The target was a Crp/Fnr family transcriptional regulator from Vibrio.

Target sequence: MTPKQSLMDLFGLSEEFATQLLEAGEVQTIDAGEILEVQGQELENFLFVFSGLISVYRQNFDGAERFAGFIPPGFMYSESAILNQTKLYGRYHIQETMTALVLPISTVLELYENNLEFNKLTAQHLSQKLLFTSRILFISHERNSNRKVGLALDSLYRVTNKRSIPISVEDLAGMLGMSRNTVSKTLDYWELQGAITNSKARVTFNSTEPFSSITDGMVF

Starting minibinder: MRKERIREFIKEFKEFLDYVKENPDISDEEILSYARDLEEKYADLDDEKADDLAFSMINGVKYGRNRKKLLVIAYNAADDFEKLLEEEDD

Predicted complex (target, then binder):
């Protein structure tokens, strides 16, 4: 698909605004394995993600990194830091080779001040990110380890729409506030249920049917 | 041989996407049937990217995702996969 078609159909933008964005920025391919930015640095790039996958890690004041989620196609990176005029809150790792529209920061600030279509898009994306964060917060109160990990895996599956995601035992442990040993055992449980294969810091979803027993009746 | 079979998969996958795009009244059931047939035909390929493409269409339809968004994501992913194969050629 063309970059203009991606902006229109993936981000729901008008043709006029999509054209304006393409004139103001540059479409780039960014290879898997790159690290976009390091937490605590000034933001240098703003992206409209057309393809690929970004992993987000956040560093606590004690220096520990914790997996915070993915940025899939159809999302922007990194509107929160720009709009709050703060340093980055995390480290962003390109997990899959991606194509994106890259915009200058000054352009993004001008759009935020003057462009209603950009503001509506930003509000929609912030709302989606809030819903995901709220779901993870809700899951973090689950007492049963198998349910906690299962619900987190189901949530990541729904967000990414991918059969296989690059997530390790350490990533899940950090995200959920669990020991690595407990996460490893719960992944074994979900493997035995036929839901996943866990190998080489990747989780592959073989069937979502086993998750139905723990997601049944969830409103959110 | 394996690369050539992957190229064949990408070609058929794009043809599937073209069919869905050109038939806006096509039912979810028909899309799922086509995607499952494609997944089964190439199941022995044992390629993570190919598996992800077919599965993502099935999953996206099952979860009622916006069809236009789903198609764009799938086309872009297929294009990226094709580019990676070209970069691996001598």
């Amino acid at each position: 698909m063309t970059p203009k078609q991606s902006l229109m159909d993936l981000f729901g933008l008008s043709e006029e605004f999509a054209t304006q964005l393409l004139e103001a920025g540059e479409v780039q391919t960014i290879d898997a394995g790159e690290i976009l930015e390091v937490q605590g640095q000034e933001l240098e790039n703003f992206l409209f993600v057309f393809s690929g996958l970004i992993s987000v890690y956040r560093q606590n004041f004690d220096g520990a990194e914790r997996f915070a989620g993915f940025i899939p196609p159809g999302f922007m990176y990194s509107e929160s830091a720009i709009l709050n005029q703060t340093k980055l809150y995390g480290r962003y790792h390109i997990q899959e080779t991606m194509t994106a529209l890259v915009l200058p920061i000054s352009t993004v600030l001008e759009l935020y001040e003057n462009n209603l279509e950009f503001n509506k898009l930003t509000a929609q994306h912030l709302s989606q990110k809030l819903l995901f964060t709220s779901r993870i917060l809700f899951i973090s109160h689950e007492r049963n380890s198998n349910r906690k990990v299962g619900l987190a895996l189901d949530s990541l599956y729904r967000v990414t729409n991918k059969r296989s995601i690059p997530i390790s035992v350490e990533d899940l442990a950090g995200m959920l506030g669990m020991s690595r040993n407990t996460v490893s055992k719960t992944l074994d449980y979900w493997e035995l249920q036929g839901a996943i294969t866990n190998s080489k810091a990747r989780v592959t979803f073989n069937s979502t049917e086993p998750f139905s027993s723990i997601t049944d009746g969830m409103v959110f | 041989m394996r690369k050539e079979r992957i190229r064949e998969f990408i070609k058929e996958f794009k043809e599937f996407l073209d069919y869905v795009k050109e038939n806006p009244d096509i039912s979810d059931e028909e899309i799922l049937s086509y995607a499952r047939d494609l997944e089964e035909k190439y199941a022995d390929l044992d390629d993570e990217k190919a598996d992800d493409l077919a599965f993502s269409m099935i999953n996206g339809v099952k979860y009622g995702r916006n069809r236009k968004k789903l198609l764009v994501i799938a086309y872009n992913a297929a294009d990226d996969f094709e580019k990676l194969l070209e970069e691996e050629d001598d």

All structures and binding effects described here were predicted by computation, and none was measured in a laboratory.

The first trial changed binder asparagine 76 to serine in helix 4, where the asparagine hydrogen-bonded to target Ser6 and the Phe50 backbone. By the score, the variant was far inferior to the starting design, which remained the incumbent. No reliable complex emerged, perhaps because serine was too short to bridge both partners.

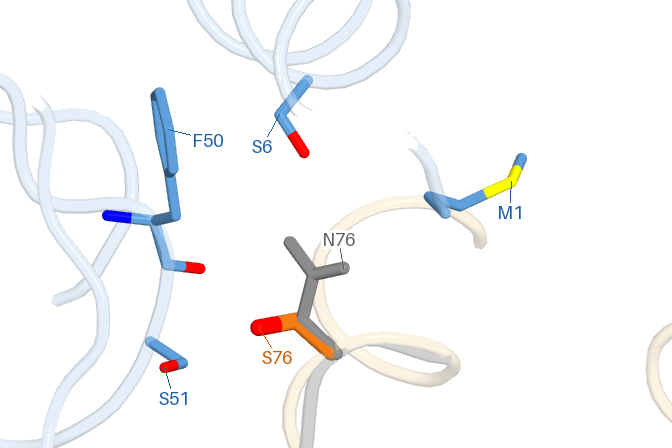
Asparagine 76 to serine, overlaid on the earlier pose near target Ser6 and Phe50, with the old side chain gray, the new orange and target residues blue. The close-ups each come from a single predicted structure, whose polar contacts are dashed; the text counts only contacts that most of the models share.

Next came glycine 60 to histidine in helix 3, whose backbone at that point hydrogen-bonded to target Asn161. This scored as far inferior. The binder could not be placed with confidence, suggesting that a ring did not fit so close to the target loop.

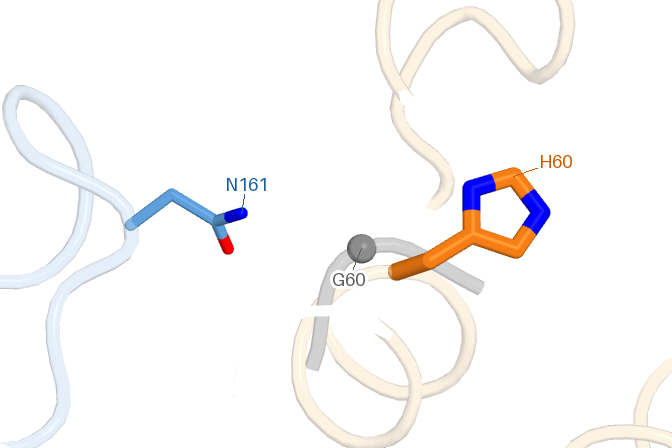
Glycine 60 to histidine, beside target Asn161.

Trial 3 combined asparagine 59 to aspartate with asparagine 76 to histidine. Binder Asn59, in helix 3, lay against and hydrogen-bonded to target Tyr157 and Asn161, while Asn76 held target Ser6 and Phe50. The pair proved far inferior, with no dependable binding geometry. Either the new charge or the bulkier ring could have been responsible.

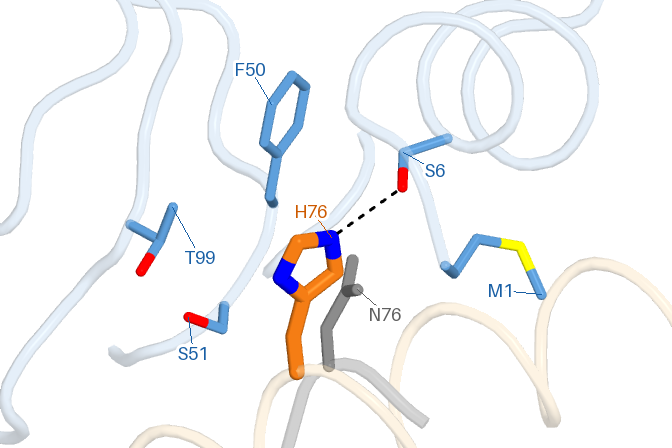
Asparagine 76 to histidine, near target Ser6, Phe50 and Ser51.

In the loop between helices 3 and 4, arginine 65 to valine replaced a residue that rested on target Asn161 and hydrogen-bonded to the Arg158 backbone. The result was inferior to the incumbent. Valine made no lasting contact, presumably lacking both the reach and the donor groups of arginine.

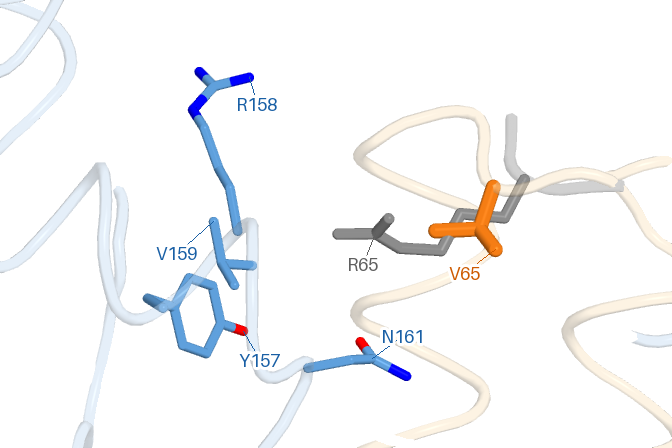
Arginine 65 to valine, with target Arg158, Val159 and Asn161.

Trial 5 changed phenylalanine 55 to aspartate in helix 3, where the ring lay against target Tyr157 and Arg163. It was far inferior by the score and gave no convincing complex. A possible charge pair with Arg163 was apparently no substitute for a broad hydrophobic surface.

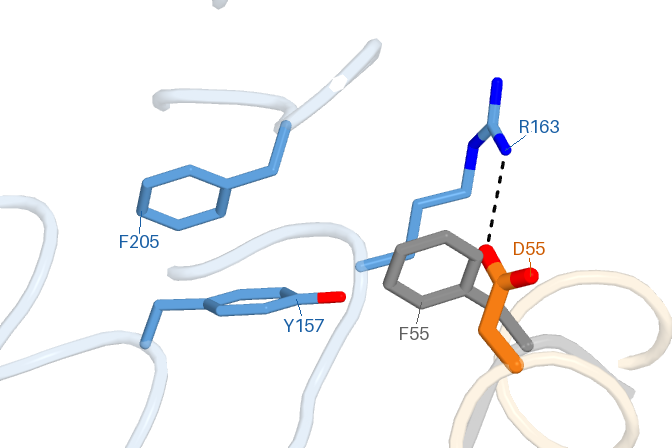
Phenylalanine 55 to aspartate, with target Tyr157, Arg163 and Phe205.

Lysine 83 to threonine altered a helix 4 residue that only grazed target Thr29 and Thr99. The score was essentially unchanged, and the incumbent stayed. Threonine found no regular partner, so those glancing contacts probably mattered little.

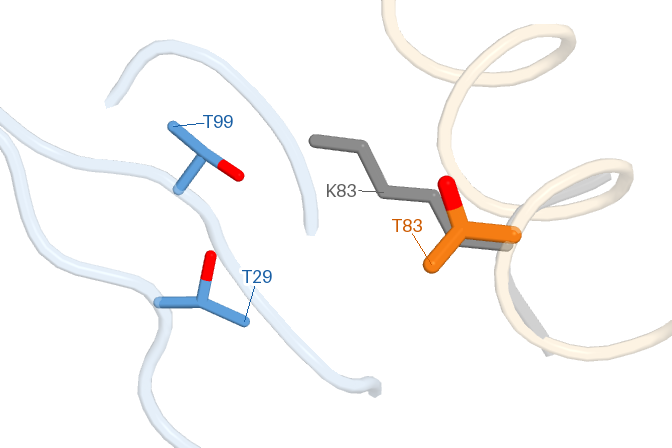
Lysine 83 to threonine, near target Thr29 and Thr99.

Trial 7 changed tyrosine 63 to glutamine at the end of helix 3, where the ring leaned on target Tyr157 and Arg158. The variant was superior and became the incumbent. Glutamine only brushed those residues and Asn161, while binder Phe55 gained packing against target Lys162. A slimmer, flexible side chain may have let the helix settle more comfortably.

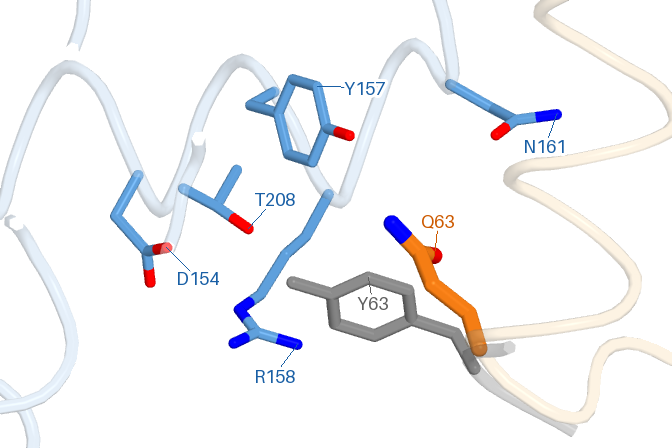
Tyrosine 63 to glutamine, with target Tyr157, Arg158 and Asn161.

Serine 56 to leucine was then paired with lysine 68 to arginine. Binder Ser56, in helix 3, hydrogen-bonded to target Asn161 through the backbone of each residue, and Lys68, in helix 4, touched target Asp9. The combination was inferior. Arg68 formed a salt bridge with Asp9, but leucine lost the bond to the Asn161 backbone. Binder Asp52 also traded its hold on target Lys162 and the Arg163 backbone for a salt bridge with Arg163. Losing the hydroxyl was a plausible cause, though neither edit was isolated.

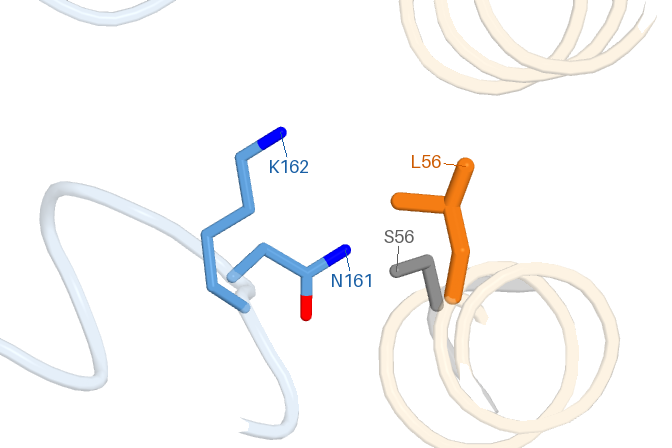
Serine 56 to leucine, beside target Asn161 and Lys162.

Trial 9 made the single edit serine 56 to aspartate, again replacing the partner of target Asn161. By the score it was inferior. Aspartate packed against target Lys162 and Arg163 and bonded to the backbone of Arg163 instead of that of Asn161. Binder Asp52 switched partners as before, and Phe55 shifted from target Lys162 to Phe205. Both replacements thus suggested that the small serine kept this network aligned.

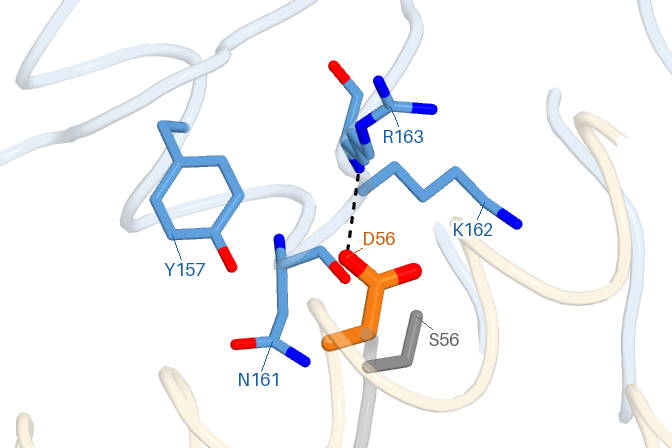
Serine 56 to aspartate, with target Asn161, Lys162 and Arg163.

In helix 1, lysine 21 to tyrosine changed a residue in faint contact with target Met1. The variant scored about level with the incumbent and was not kept. Tyrosine made no persistent contact, consistent with a peripheral position.

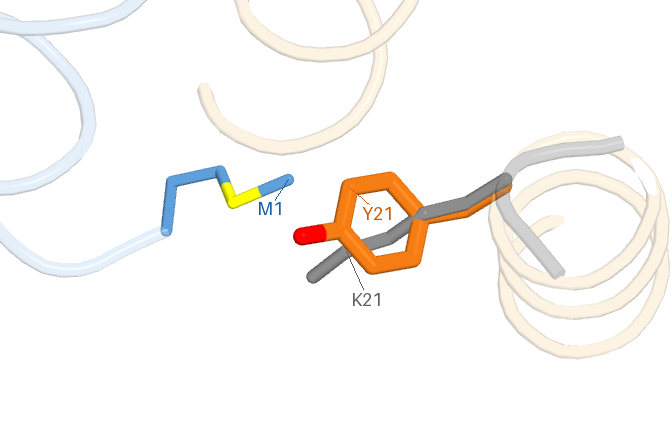
Lysine 21 to tyrosine, near target Met1.

Trial 11 repeated lysine 21 to tyrosine together with valine 72 to alanine. The lysine skimmed target Met1, and the valine, in helix 4, sat against target Met1, Ser6, Asp9 and Leu10. This design was superior, and both edits were carried forward. Alanine retained Met1 and Leu10, while tyrosine lightly touched target Gln5 and Asp9. Since tyrosine alone had been neutral, alanine probably drove the gain by easing a crowded fit, although the two may have cooperated.

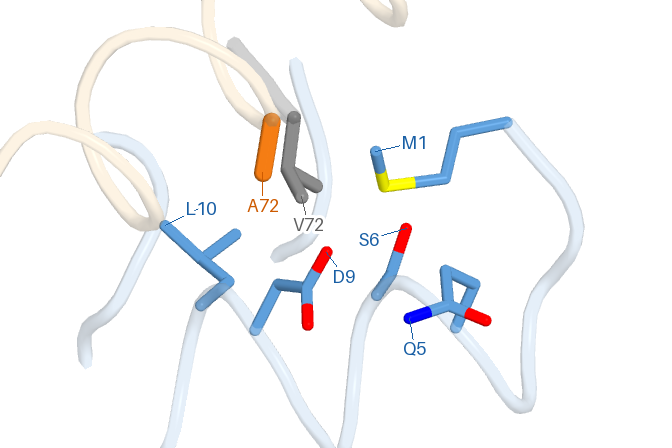
Valine 72 to alanine, with target Met1, Ser6, Asp9 and Leu10.

Aspartate 51 to isoleucine followed, at a helix 3 position with no consistent target partner. The score hardly moved, leaving the incumbent in place. Isoleucine did pack against target Arg163, but that contact seemed to add little.

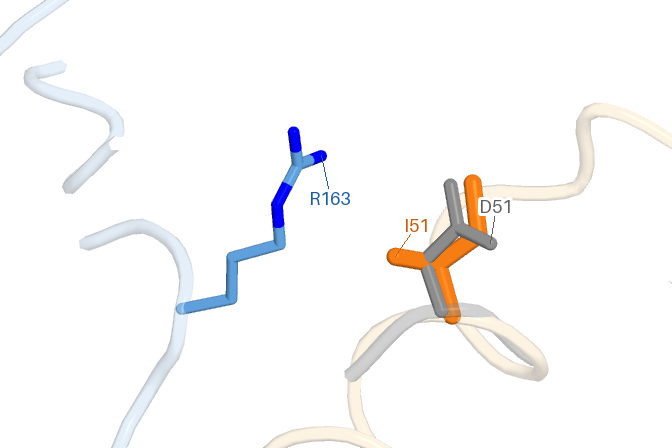
Aspartate 51 to isoleucine, beside target Arg163.

Trial 13 changed phenylalanine 55 to leucine, removing a ring that by then spanned target Tyr157, Lys162 and Arg163. Leucine was inferior by the score. It reached only Arg163, and binder Ile73 lost contact with target Pro73. Hydrophobic character probably preserved some of what aspartate could not, but covering the patch seemed to need the ring.

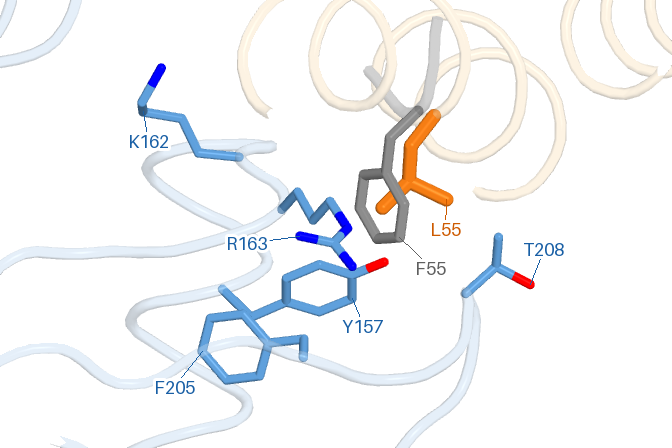
Phenylalanine 55 to leucine, with target Tyr157, Lys162 and Arg163.

The next edit, glutamine 63 to tyrosine, restored the original residue where glutamine lightly touched target Tyr157, Arg158 and Asn161. The reversion was inferior. Tyrosine packed against target Tyr157 and Thr208 and hydrogen-bonded to the latter, but binder Phe55 moved from target Lys162 to Phe205, and binder Asn59 lost its bond to Tyr157. The ring's own contacts apparently came at its neighbors' expense.

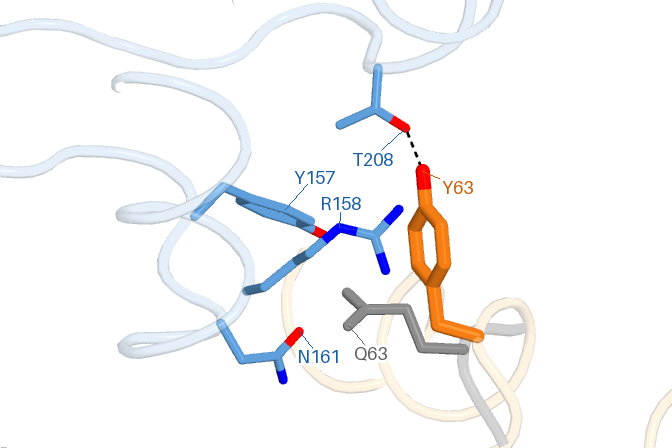
Glutamine 63 to tyrosine, with target Tyr157, Arg158 and Thr208.

Trial 15 changed asparagine 59 to glycine, deleting a side chain that lay on and hydrogen-bonded to target Tyr157. Superior by the score, this became the incumbent. Glycine scarcely touched target Tyr157, Asn161 and Thr208, yet binder Phe55 gained target Ser207 and Thr208, and binder Ile58 also reached Thr208. Removing the side chain probably let helix 3 lie closer to that target loop.

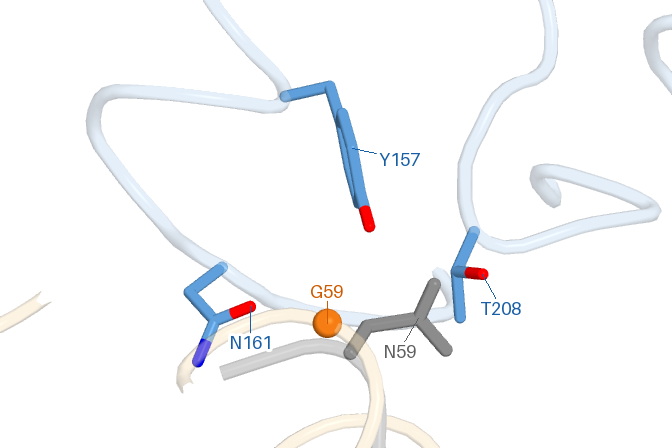
Asparagine 59 to glycine, near target Tyr157, Asn161 and Thr208.

Alanine 72 to aspartate then altered the residue nestled against target Met1, Asp9 and Leu10. The variant was far inferior, and its placement on the target was uncertain. A carboxylate would likely have been partly buried among hydrophobic groups and repelled by Asp9.

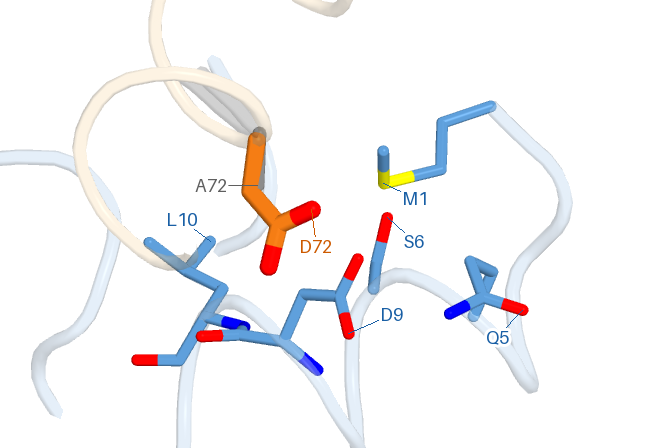
Alanine 72 to aspartate, overlaid on the earlier pose near target Met1, Asp9 and Leu10.

Trial 17 changed aspartate 90 to asparagine at the binder's C terminus, which had no stable target contact. It was roughly equal to the incumbent and was not retained. Asparagine likewise stayed clear of the target, which probably explained the indifference, although binder Lys68 picked up contact with target Asp9.

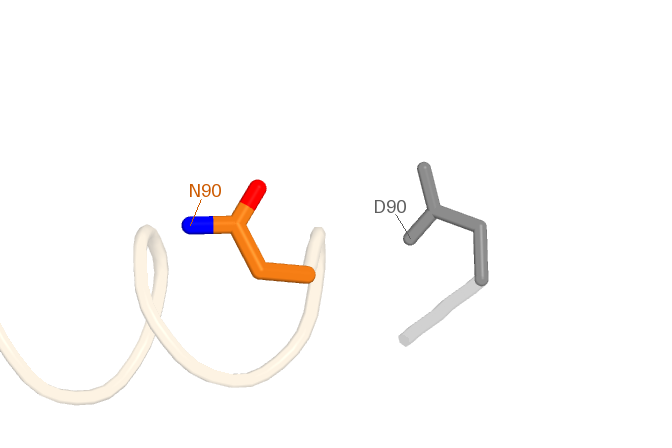
Aspartate 90 to asparagine, with the old binder overlaid on the new pose and no target residue near enough to draw.

Trial 18 combined isoleucine 58 to glutamate with glycine 60 to asparagine. The isoleucine rested on target Thr208, and the glycine backbone bonded to target Asn161. Together the edits were inferior. Glutamate still touched Thr208, and asparagine packed against and bonded to Asn161. However, binder Ser56 lost its backbone bond to Asn161, binder Lys62 its salt bridge with target Glu209, and binder Arg65 its bond to the target Arg158 backbone. Bulk at position 60 may have displaced the loop, in keeping with the histidine result, but a new acid near Glu209 could also have contributed.

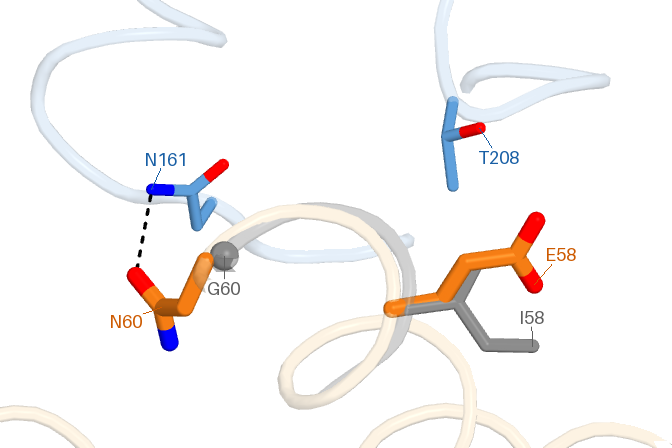
Glycine 60 to asparagine and isoleucine 58 to glutamate, with target Asn161 and Thr208.

The best design overall came from trial 15 and was far superior to the start by the score, with a confidently predicted interface. It carried lysine 21 to tyrosine, asparagine 59 to glycine, tyrosine 63 to glutamine and valine 72 to alanine.

Final sequence: MRKERIREFIKEFKEFLDYVYENPDISDEEILSYARDLEEKYADLDDEKADDLAFSMIGGVKQGRNRKKLLAIAYNAADDFEKLLEEEDD

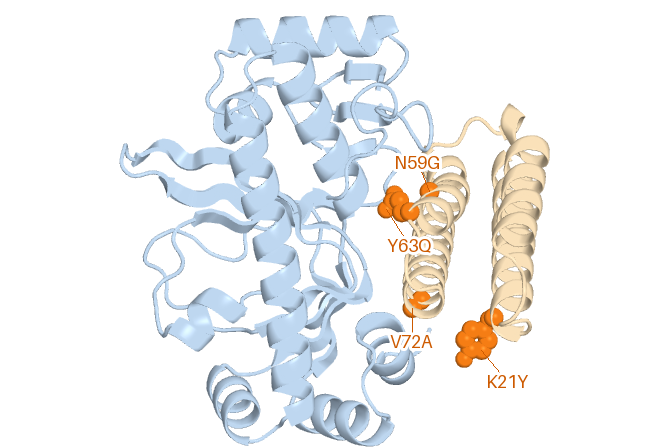
The final complex, with the target pale blue, the binder pale orange and side chains differing from the start as orange spheres.

The predictions favored a binder with a few anchors and small residues between them. On helix 3, that meant an aromatic Phe55 spread across target Tyr157, Lys162, Arg163, Ser207 and Thr208, a small hydroxyl at 56 for the target Asn161 backbone, glycine at 59 and 60, and glutamine rather than tyrosine at 63. Just beyond the helix, a long hydrogen-bond donor at 65 reached the backbone of target Arg158 and Val159. Binder Asp51, Asp52 and Lys62 formed modelled salt bridges with target Arg163, Lys162 and Glu209, respectively, though Asp51 had earlier been replaceable and the other two were never edited.

On helix 4, the predictions favored a small nonpolar residue at 72 against target Met1 and Leu10, and asparagine at 76 to bridge target Ser6 and the Phe50 backbone. They disfavored aspartate at 55 or 72, larger residues at 56 or 60, and smaller replacements for the anchors at 55, 65 and 76, while lone edits at the peripheral positions 21, 83 and 90 made little difference. Extra contacts at an edited residue were a poor guide, since predicted binding improved when trimming a side chain appeared to let the rest of the interface fit.